A tryptophan on one of the target's β-strands lay at the heart of this site, with a helix and several charged loops close by. The target was precorrin-2 dehydrogenase from Bacillales, possibly a single domain of it, and the binder was a nanobody. None of this was measured at the bench: every structure and binding outcome is a prediction.

Target sequence: MTTIPIMIDIKNKEVVVVGGGHIATRRLERLVDQEARLTVISPTATAEIIRWADQELVTWKPRNFEYQDLEKAFMLIVATNDPVSNVAARKAAPPNCLVNAVDEAEFGNIHFPAHFTRGKLSIAVSTNGASPMLAKKINQELANQFDDRYDQYLEFLFAARLLIKKARISSPDKKAYLRTFLDESFLQDAIQQQTLRELQLLVDKTKQNID

Starting nanobody: QVQLVESGGGLVQAGGSLRLSCAASGRTSSIAYNGWFRQAQGKEREFVATIRNDDGSTYYTNSVKGRFTISRDDATNTVYLQMNSLKPEDTAIYYCAAIVYDPSRDPTGNRYKIYWGQGTQVTVSS

Predicted starting complex, target first:
């Protein structure tokens, strides 16, 4: 299977998980905070899935899936312990549904790669099945390099970009500012805060020069 | 919303029986599923049994299948768990649950919410 990397927004999309065991739980860990319409269909469920349902992060239907459960699915994750149920769920998927088939990757059309986040920063690593171990190793190396400081740093970059957009300065000057903020010194909170203050002053100054 | 009150727990000898009851009040017409869960000391809450309110279909965890029976009385909004052939490993706090359909909580679609009772202790002595 040949894949391309994409970052997909699942907000308000119908995402159905068939299965309630540990495999289903691991897949849900990536999904529960994405504001999808997330439904878990399984007669039983792990403690983690029950907690997420109690928090209203998922809807748990405590039964076997029915064909009608999948009619509007944007994404389907097939993750039961029963191969017969897994095959039935894959066959019931709508024609254009994104399908992850945990027990037989070739029967789905999407994969969940090694992945980490730092707030707005998201990095995923795939070797297309050549070496899951290497993908995991590379992912860990990148997670160490782009550590927890990047959460706040990306918030700074986002805030700075909004202020630069408001300032009445030339397009080349805007690019120069944004490029400057990529320097390592801007990982420091004190520099971030001083810079945001200076950018606010720039916005105020250039706003006064309407003509 | 939905309030749930369990009763019927207690101490019983291995091989014995108990019947748990769960009285539901409030917006009971919205209940799609009723269930029983249990939590043994030092363990996480685990699924025991459910009943689907619209067609009466039931599901059980493997360790209780054939020994426990979930049932529901629509007239009184009461759910029962008949527990037969009890074993010491059935010792736990048993919680009643209601899984409620609540379309008003999600402007883009349907959502279910779980309501829990306070729990009732079942102790099975050997």
């Amino acid at each position: 299977m040949t894949t391309i990397p994409i970052m997909i927004d699942i907000k308000n999309k119908e995402v159905v998980v068939v299965g309630g065991g540990h495999i289903a739980t691991r897949r849900l860990e990536r999904l529960v905070d994405q504001e999808a319409r997330l439904t878990v269909i399984s007669p039983t469920a792990t403690a983690e899935i029950i907690r997420w349902a109690d928090q209203e992060l998922v809807t748990w239907k405590p039964r076997n899936f029915e064909y009608q459960d999948l009619e509007k699915a944007f994404m389907l994750i097939v993750a039961t312990n029963d191969p017969v149920s897994n095959v039935a769920a894959r066959k019931a998927a709508p024609p254009n549904c994104l399908v992850n088939a945990v027990d037989e990757a070739e029967f789905g059309n999407i994969h969940f790669p090694a992945h980490f986040t730092r707030g707005k920063l998201s990095i995923a690593v795939s070797t297309n099945g050549a070496s899951p171990m290497l993908a995991k190793k590379i992912n860990q190396e990148l997670a160490n390099q782009f550590d927890d400081r990047y959460d706040q740093y990306l918030e700074f970059l986002f805030a700075a970009r909004l202020l630069i957009k408001k300032a009445r300065i030339s397009s080349p000057d805007k690019k120069a500012y944004l490029r400057t903020f990529l320097d390592e010194s801007f990982l420091q909170d004190a520099i971030q805060q001083q810079t945001l203050r200076e950018l606010q002053l720039l916005v105020d100054k250039t706003k006064q020069n309407i003509d | 919303q939905v309030q749930l009150v369990e009763s019927g727990g207690g101490l019983v000898q291995a091989g014995g029986s108990l019947r748990l009851s769960c009285a539901a009040s409030g917006r009971t017409s919205s209940i799609a599923y009723n269930g029983w869960f249990r939590q043994a000391q030092g363990k996480e809450r685990e699924f025991v049994a459910t009943i689907r309110n619209d067609d009466g279909s039931t599901y059980y965890t493997n360790s209780v299948k054939g020994r426990f029976t979930i049932s529901r009385d629509d007239a009184t909004n009461t759910v029962y768990l008949q527990m037969n052939s009890l074993k010491p490993e059935d010792t736990a706090i048993y919680y009643c649950a209601a899984i409620v359909y609540d379309p008003s909580r999600d402007p883009t679609g349907n959502r279910y919410k779980i309501y829990w009772g306070q729990g009732t202790q079942v102790t099975v002595s050997s």

Numbering runs sequentially along each chain, with no antibody scheme. Initially, the nanobody's framework residues F37 and F47 rested against that tryptophan, W60, while its Y33, T50 and I99 gathered around the target's P62. Each variant was built on the best design so far, the reference, and compared with it. All mutations were in the nanobody.

## Three positions in CDR3

Under I99->F + P107->A + G109->I, predicted affinity for the target went up. I99 had touched only the target's P62, whereas phenylalanine reached both P62 and W60, plausibly because a broad ring suits those two cyclic side chains. A107, like the proline before it, made no steady contact, and I109 just grazed the target's R37. Position 99 offered the clearest explanation, though it was not isolated. All three mutations were carried forward.

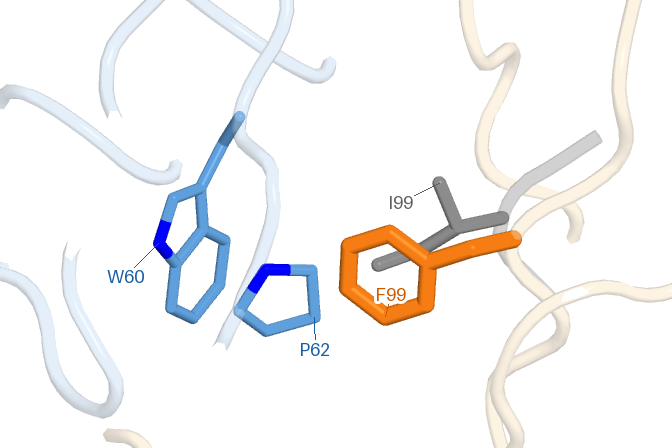
I99->F beside the target's W60 and P62, with the old side chain gray, the new one orange and target residues blue. The close-ups each come from a single predicted structure, whose polar contacts are dashed; the text follows the consensus of the predictions, so the two can differ.

## Positions 99, 105 and 114

F99->M + R105->Y + I114->F amounted to a large downgrade in predicted binding. No reliable pose emerged, so only the old contacts could be read. These CDR3 residues had done separate jobs on the target: F99 covered W60 and P62, R105 formed a salt bridge with E56, and I114 sat against A53 on the helix. Any of the substitutions might have been responsible.

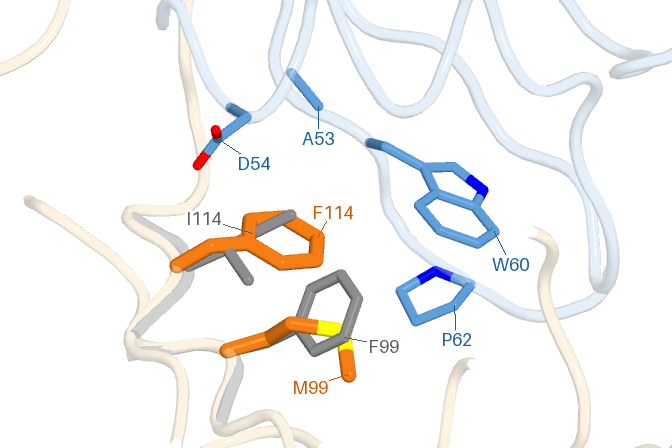
F99->M and I114->F laid onto the earlier design's pose, with the target's A53, D54, W60 and P62.

## Tyrosine at 105

For R105->Y alone, the computed binding verdict was much worse, again without a trustworthy pose. Tyrosine cannot supply the positive charge that had paired with the target's E56, which probably mattered in this reference. This mutation could have accounted for the previous result by itself, leaving M99 and F114 unjudged.

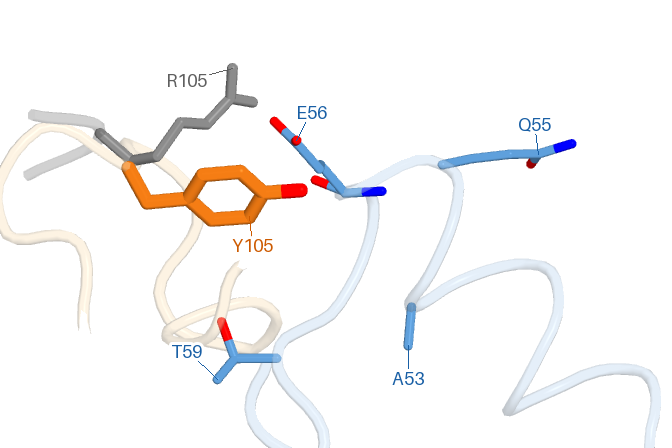
R105->Y superposed on the earlier design's pose, near the target's A53, Q55, E56 and T59.

## Isoleucine at 99, lysine at 105

With F99->I + R105->K, modelled affinity fell sharply, and the nanobody could not be placed with confidence. Isoleucine had not reached the target's W60 in the starting design. Lysine kept the charge that had faced E56, but has less reach and fewer hydrogen-bond donors than arginine. The two effects could not be separated.

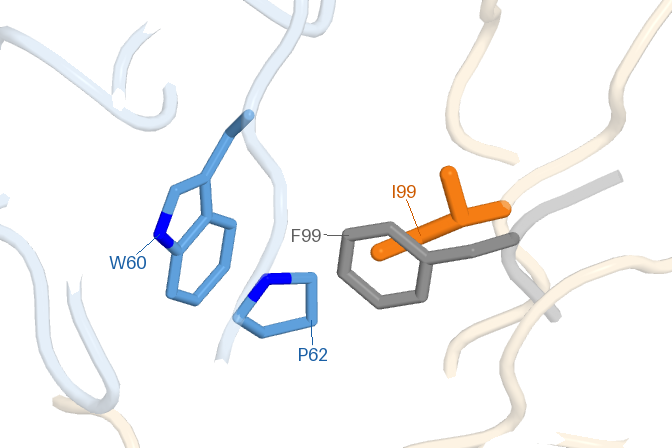
F99->I beside the target's W60 and P62.

## A hydroxyl at 99

F99->Y proved a major downgrade to computed binding, leaving the pose uncertain. The only addition was a hydroxyl on the ring that had lain against the target's W60 and P62. Presumably there was either no room for it or no partner to compensate for burying a polar group.

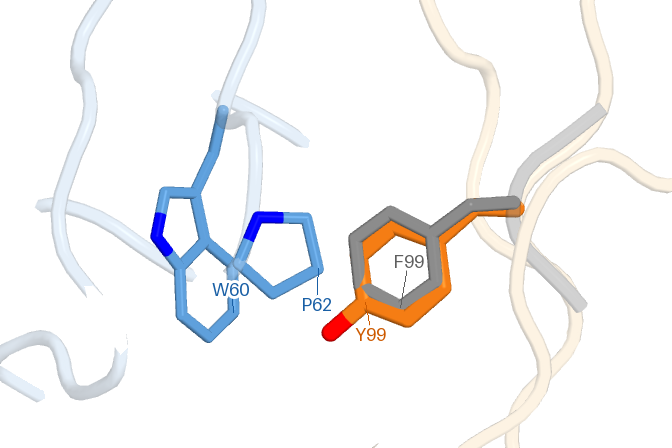
F99->Y with the target's W60 and P62.

## Proline at 110

The verdict on N110->P was improved predicted binding, and it became the reference. Locally, little happened: asparagine had brushed the target's T59, and proline brushed T59 and K61. Elsewhere, the backbones of the nanobody's D106 and T108 gained hydrogen bonds to the target's R37 and E14, respectively, and its T50 gained one to the backbone of P62. Its K113 stopped packing against E56. Proline restricts the backbone, so it may have held CDR3 in a shape that presented its neighbours better.

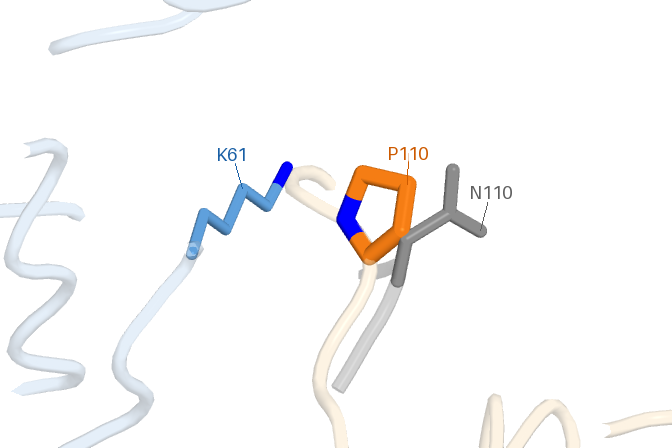
N110->P next to the target's K61.

## One mutation in each CDR

Under Y33->V + R52->K + R111->K, expected affinity dropped steeply, and no dependable pose remained. In CDR1, Y33 had packed against the target's P62 and R63 and hydrogen-bonded to R63. R52 in CDR2 had a salt bridge to the target's E66, and R111 in CDR3 a hydrogen bond to T59. The lysines preserved charge while valine removed an entire ring, making position 33 a reasonable suspect.

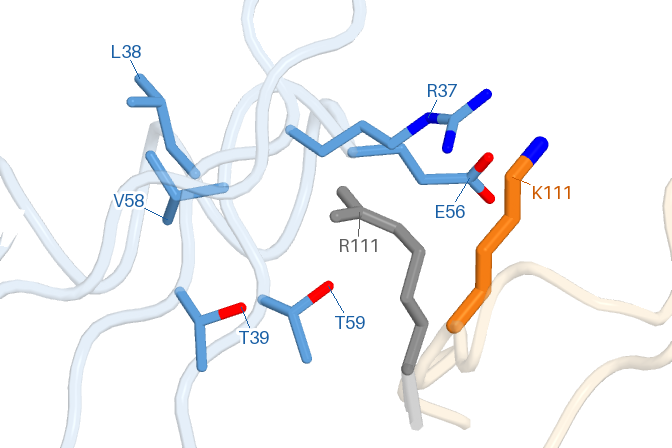
R111->K laid onto the earlier design's pose, near the target's R37, E56, V58 and T59.

## Alanine at 33

Y33->A on its own was a severe downgrade to predicted binding, with no credible placement of the nanobody. A methyl group could hardly span the target's P62 and R63 as tyrosine had. Ring and hydroxyl disappeared together, however, so this did not show which mattered.

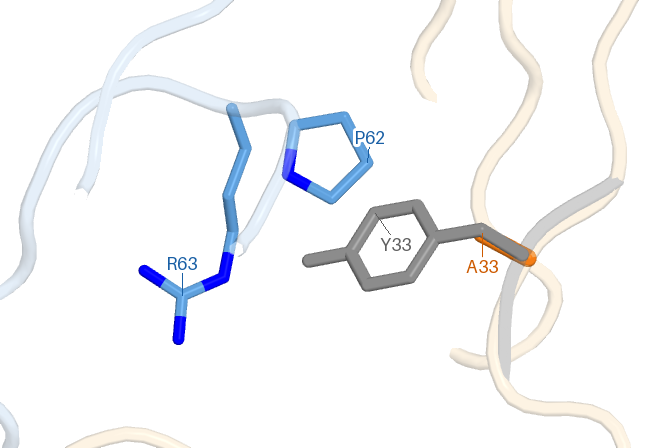
Y33->A superposed on the earlier design's pose, beside the target's P62 and R63.

## Tyrosine at 99, proline at 108

For F99->Y + T108->P, the modelled verdict was far worse binding and an unresolved pose. T108 had hydrogen-bonded to the target's E14 through both side chain and backbone, and proline has neither a hydroxyl nor a backbone NH. That looked unfavorable, but Y99 had already been damaging alone, so the proline's cost remained unknown.

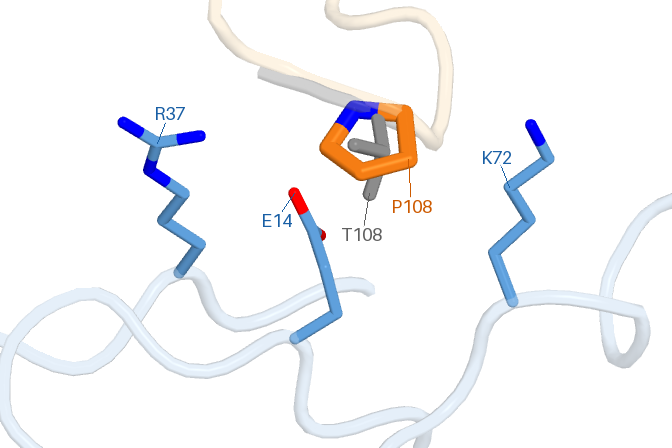
T108->P with the target's E14, R37 and K72.

## Positions 105, 110 and 112

With R105->G + P110->S + Y112->R, computed affinity went down heavily, and no convincing pose was found. Glycine removed the salt bridge to the target's E56, and serine released the proline's backbone constraint. Arginine replaced a ring lying on the target's T59 and K61, potentially setting one positive charge beside another. Each was a plausible liability, but none was isolated.

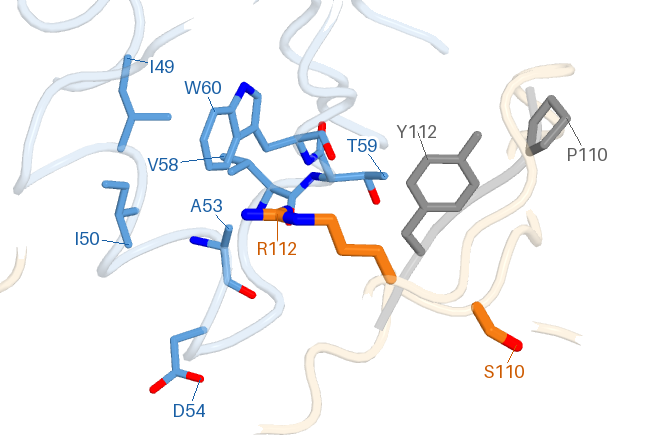
Y112->R and P110->S laid onto the earlier design's pose, with target residues including A53, D54, T59 and W60.

## Positions 33, 105 and 110

Y33->E + R105->H + P110->Y came out as a large predicted downgrade, also lacking a reliable pose. Glutamate might in principle pair with the target's R63, but could not reproduce a ring's packing on P62. Mostly neutral histidine was an unlikely substitute in the salt bridge to E56, and tyrosine gave up the rigidity at 110. The blame could not be divided.

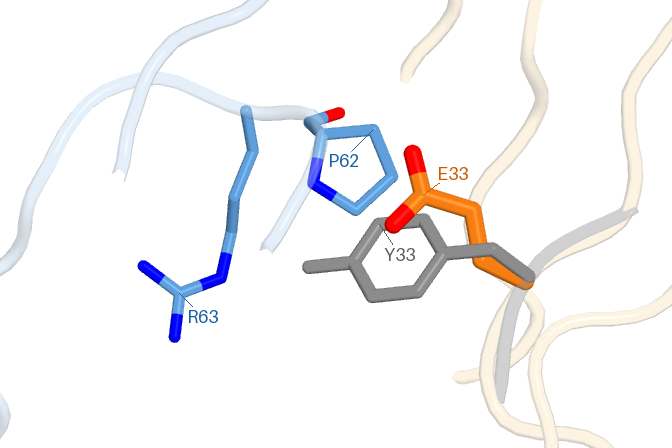
Y33->E superposed on the earlier design's pose, near the target's P62 and R63.

## Charge reversal at 52

The verdict on R52->D was essentially steady predicted binding, and the reference kept arginine. R52 had bridged to the target's E66 while packing against the like-charged R63; aspartate made only glancing contact with R63. The nanobody's K113 regained its packing on E56, and its T50 lost the hydrogen bond to P62. Losing an attraction and a repulsion together may have roughly cancelled out.

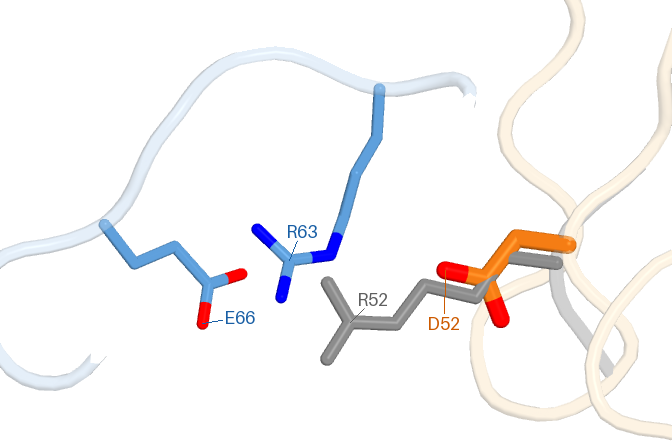
R52->D with the target's R63 and E66.

## Phenylalanine at 33, asparagine at 108

Under Y33->F + T108->N, modelled affinity rose, and both mutations were kept. F33 still packed on the target's P62 and R63 without the hydrogen bond. Alongside the valine, alanine and glutamate variants, this suggested that the ring was what counted. N108 retained the backbone hydrogen bond to the target's E14, trading threonine's side-chain bond for packing on E14 and K72. Here too, the nanobody's K113 regained packing on E56 and T50 lost its bond to P62. Neither mutation could be credited alone.

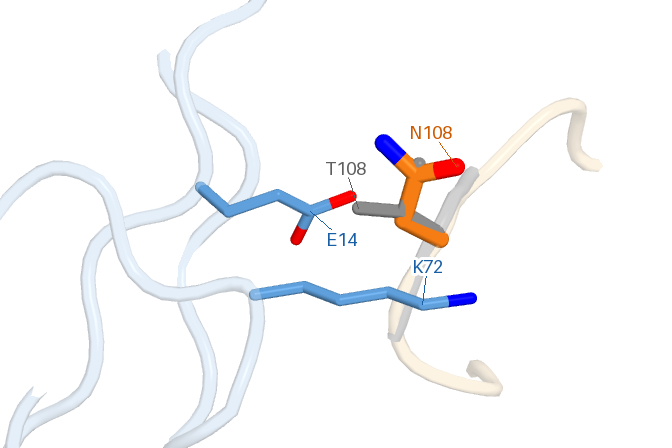
T108->N beside the target's E14 and K72.

## Glutamate at 101, glycine at 107

Y101->E + A107->G was an upgrade to expected binding and gave the next reference. Neither residue at 101 held a steady contact, and position 107 merely exchanged faint contacts with the target's E14 and R37 for one with K72. The nanobody's N108 shifted its packing from E14 to R37, and its Y59 lost contact with N64. Glycine may have let CDR3 settle differently, but the contacts did not explain the gain.

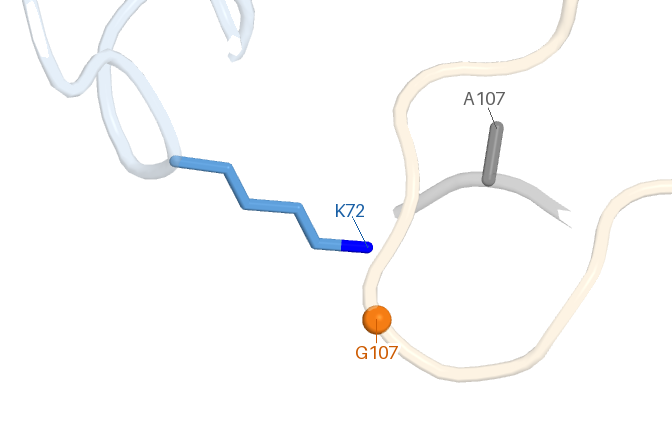
A107->G near the target's K72, with the old binder laid onto the new pose.

## Threonine at 114

For I114->T, the computed verdict was much weaker binding, with no well-defined pose. Isoleucine had rested on A53 of the target's helix. Threonine is similarly branched but smaller and polar, and an alanine side chain offers its hydroxyl nothing. This modest hydrophobic contact apparently mattered a good deal.

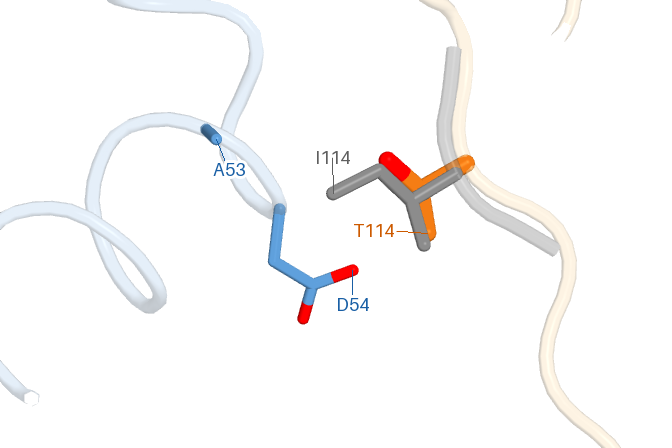
I114->T laid onto the earlier design's pose, beside the target's A53 and D54.

## Tyrosine at 110, aspartate at 111

With P110->Y + R111->D, predicted affinity fell a long way, and the pose became unreliable. By now R111 packed against the target's R37, despite their like charges, and hydrogen-bonded to the backbone of E56. Aspartate might have seemed a better partner for R37, but is much shorter and could not donate that bond. Losing the proline was an equally possible cause.

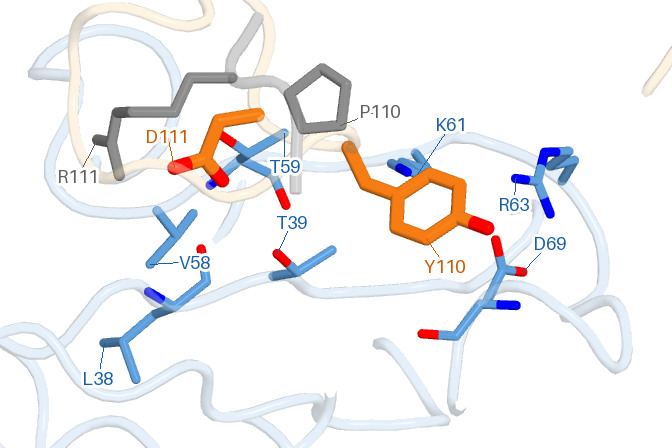
R111->D and P110->Y superposed on the earlier design's pose, with target residues including T39, V58, T59 and K61.

## Lysine at 105

R105->K was roughly neutral for modelled binding, and the reference stood. R105 no longer had its salt bridge to the target's E56, or any steady contact, and lysine made none either. The position's importance seemed to depend on the surrounding loop, so this result did not clear lysine in the earlier pairing with F99->I.

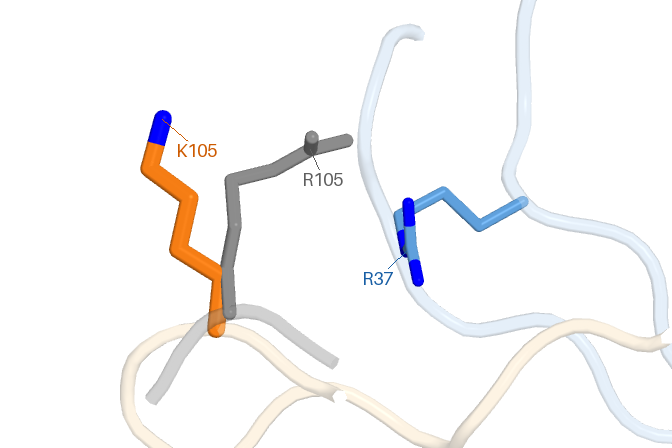
R105->K with the target's R37.

## What the predictions favor

The best design was the one that introduced Y101->E + A107->G. Relative to the start, it carried Y33->F + I99->F + Y101->E + P107->G + T108->N + G109->I + N110->P. It was predicted to bind far better, with a confidently modelled interface.

Final nanobody: QVQLVESGGGLVQAGGSLRLSCAASGRTSSIAFNGWFRQAQGKEREFVATIRNDDGSTYYTNSVKGRFTISRDDATNTVYLQMNSLKPEDTAIYYCAAFVEDPSRDGNIPRYKIYWGQGTQVTVSS

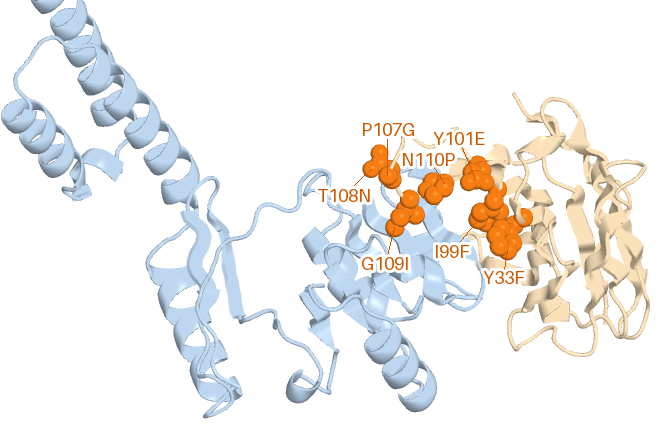
The final complex, with the target pale blue, the binder pale orange and side chains that differ from the start as orange spheres.

Above all, the predictions favored aromatic rings around the target's W60 and P62: phenylalanine at nanobody position 99, and a ring at 33 that also reached R63. Framework residues F37 and F47, never varied, completed the cover of W60. Along the target's helix, the models favored hydrophobic I114 against A53, while the nanobody's untested E44 and W116 engaged R51 and D54.

In CDR3 they favored proline at 110, in a loop whose backbone hydrogen-bonded to the target's E14 and R37 through I109, and to T59 through Y112. The nanobody's R111 and K113 supplied donors and positive charge near the target's E56. Charge at 52 was negotiable, and 105 accepted lysine once it was out of contact.

The changes to avoid, on these predictions, were a hydroxyl on the ring at 99, loss of the ring at 33, a small polar residue at 114, and removal of the positive charge at 105 while it still paired with the target's E56.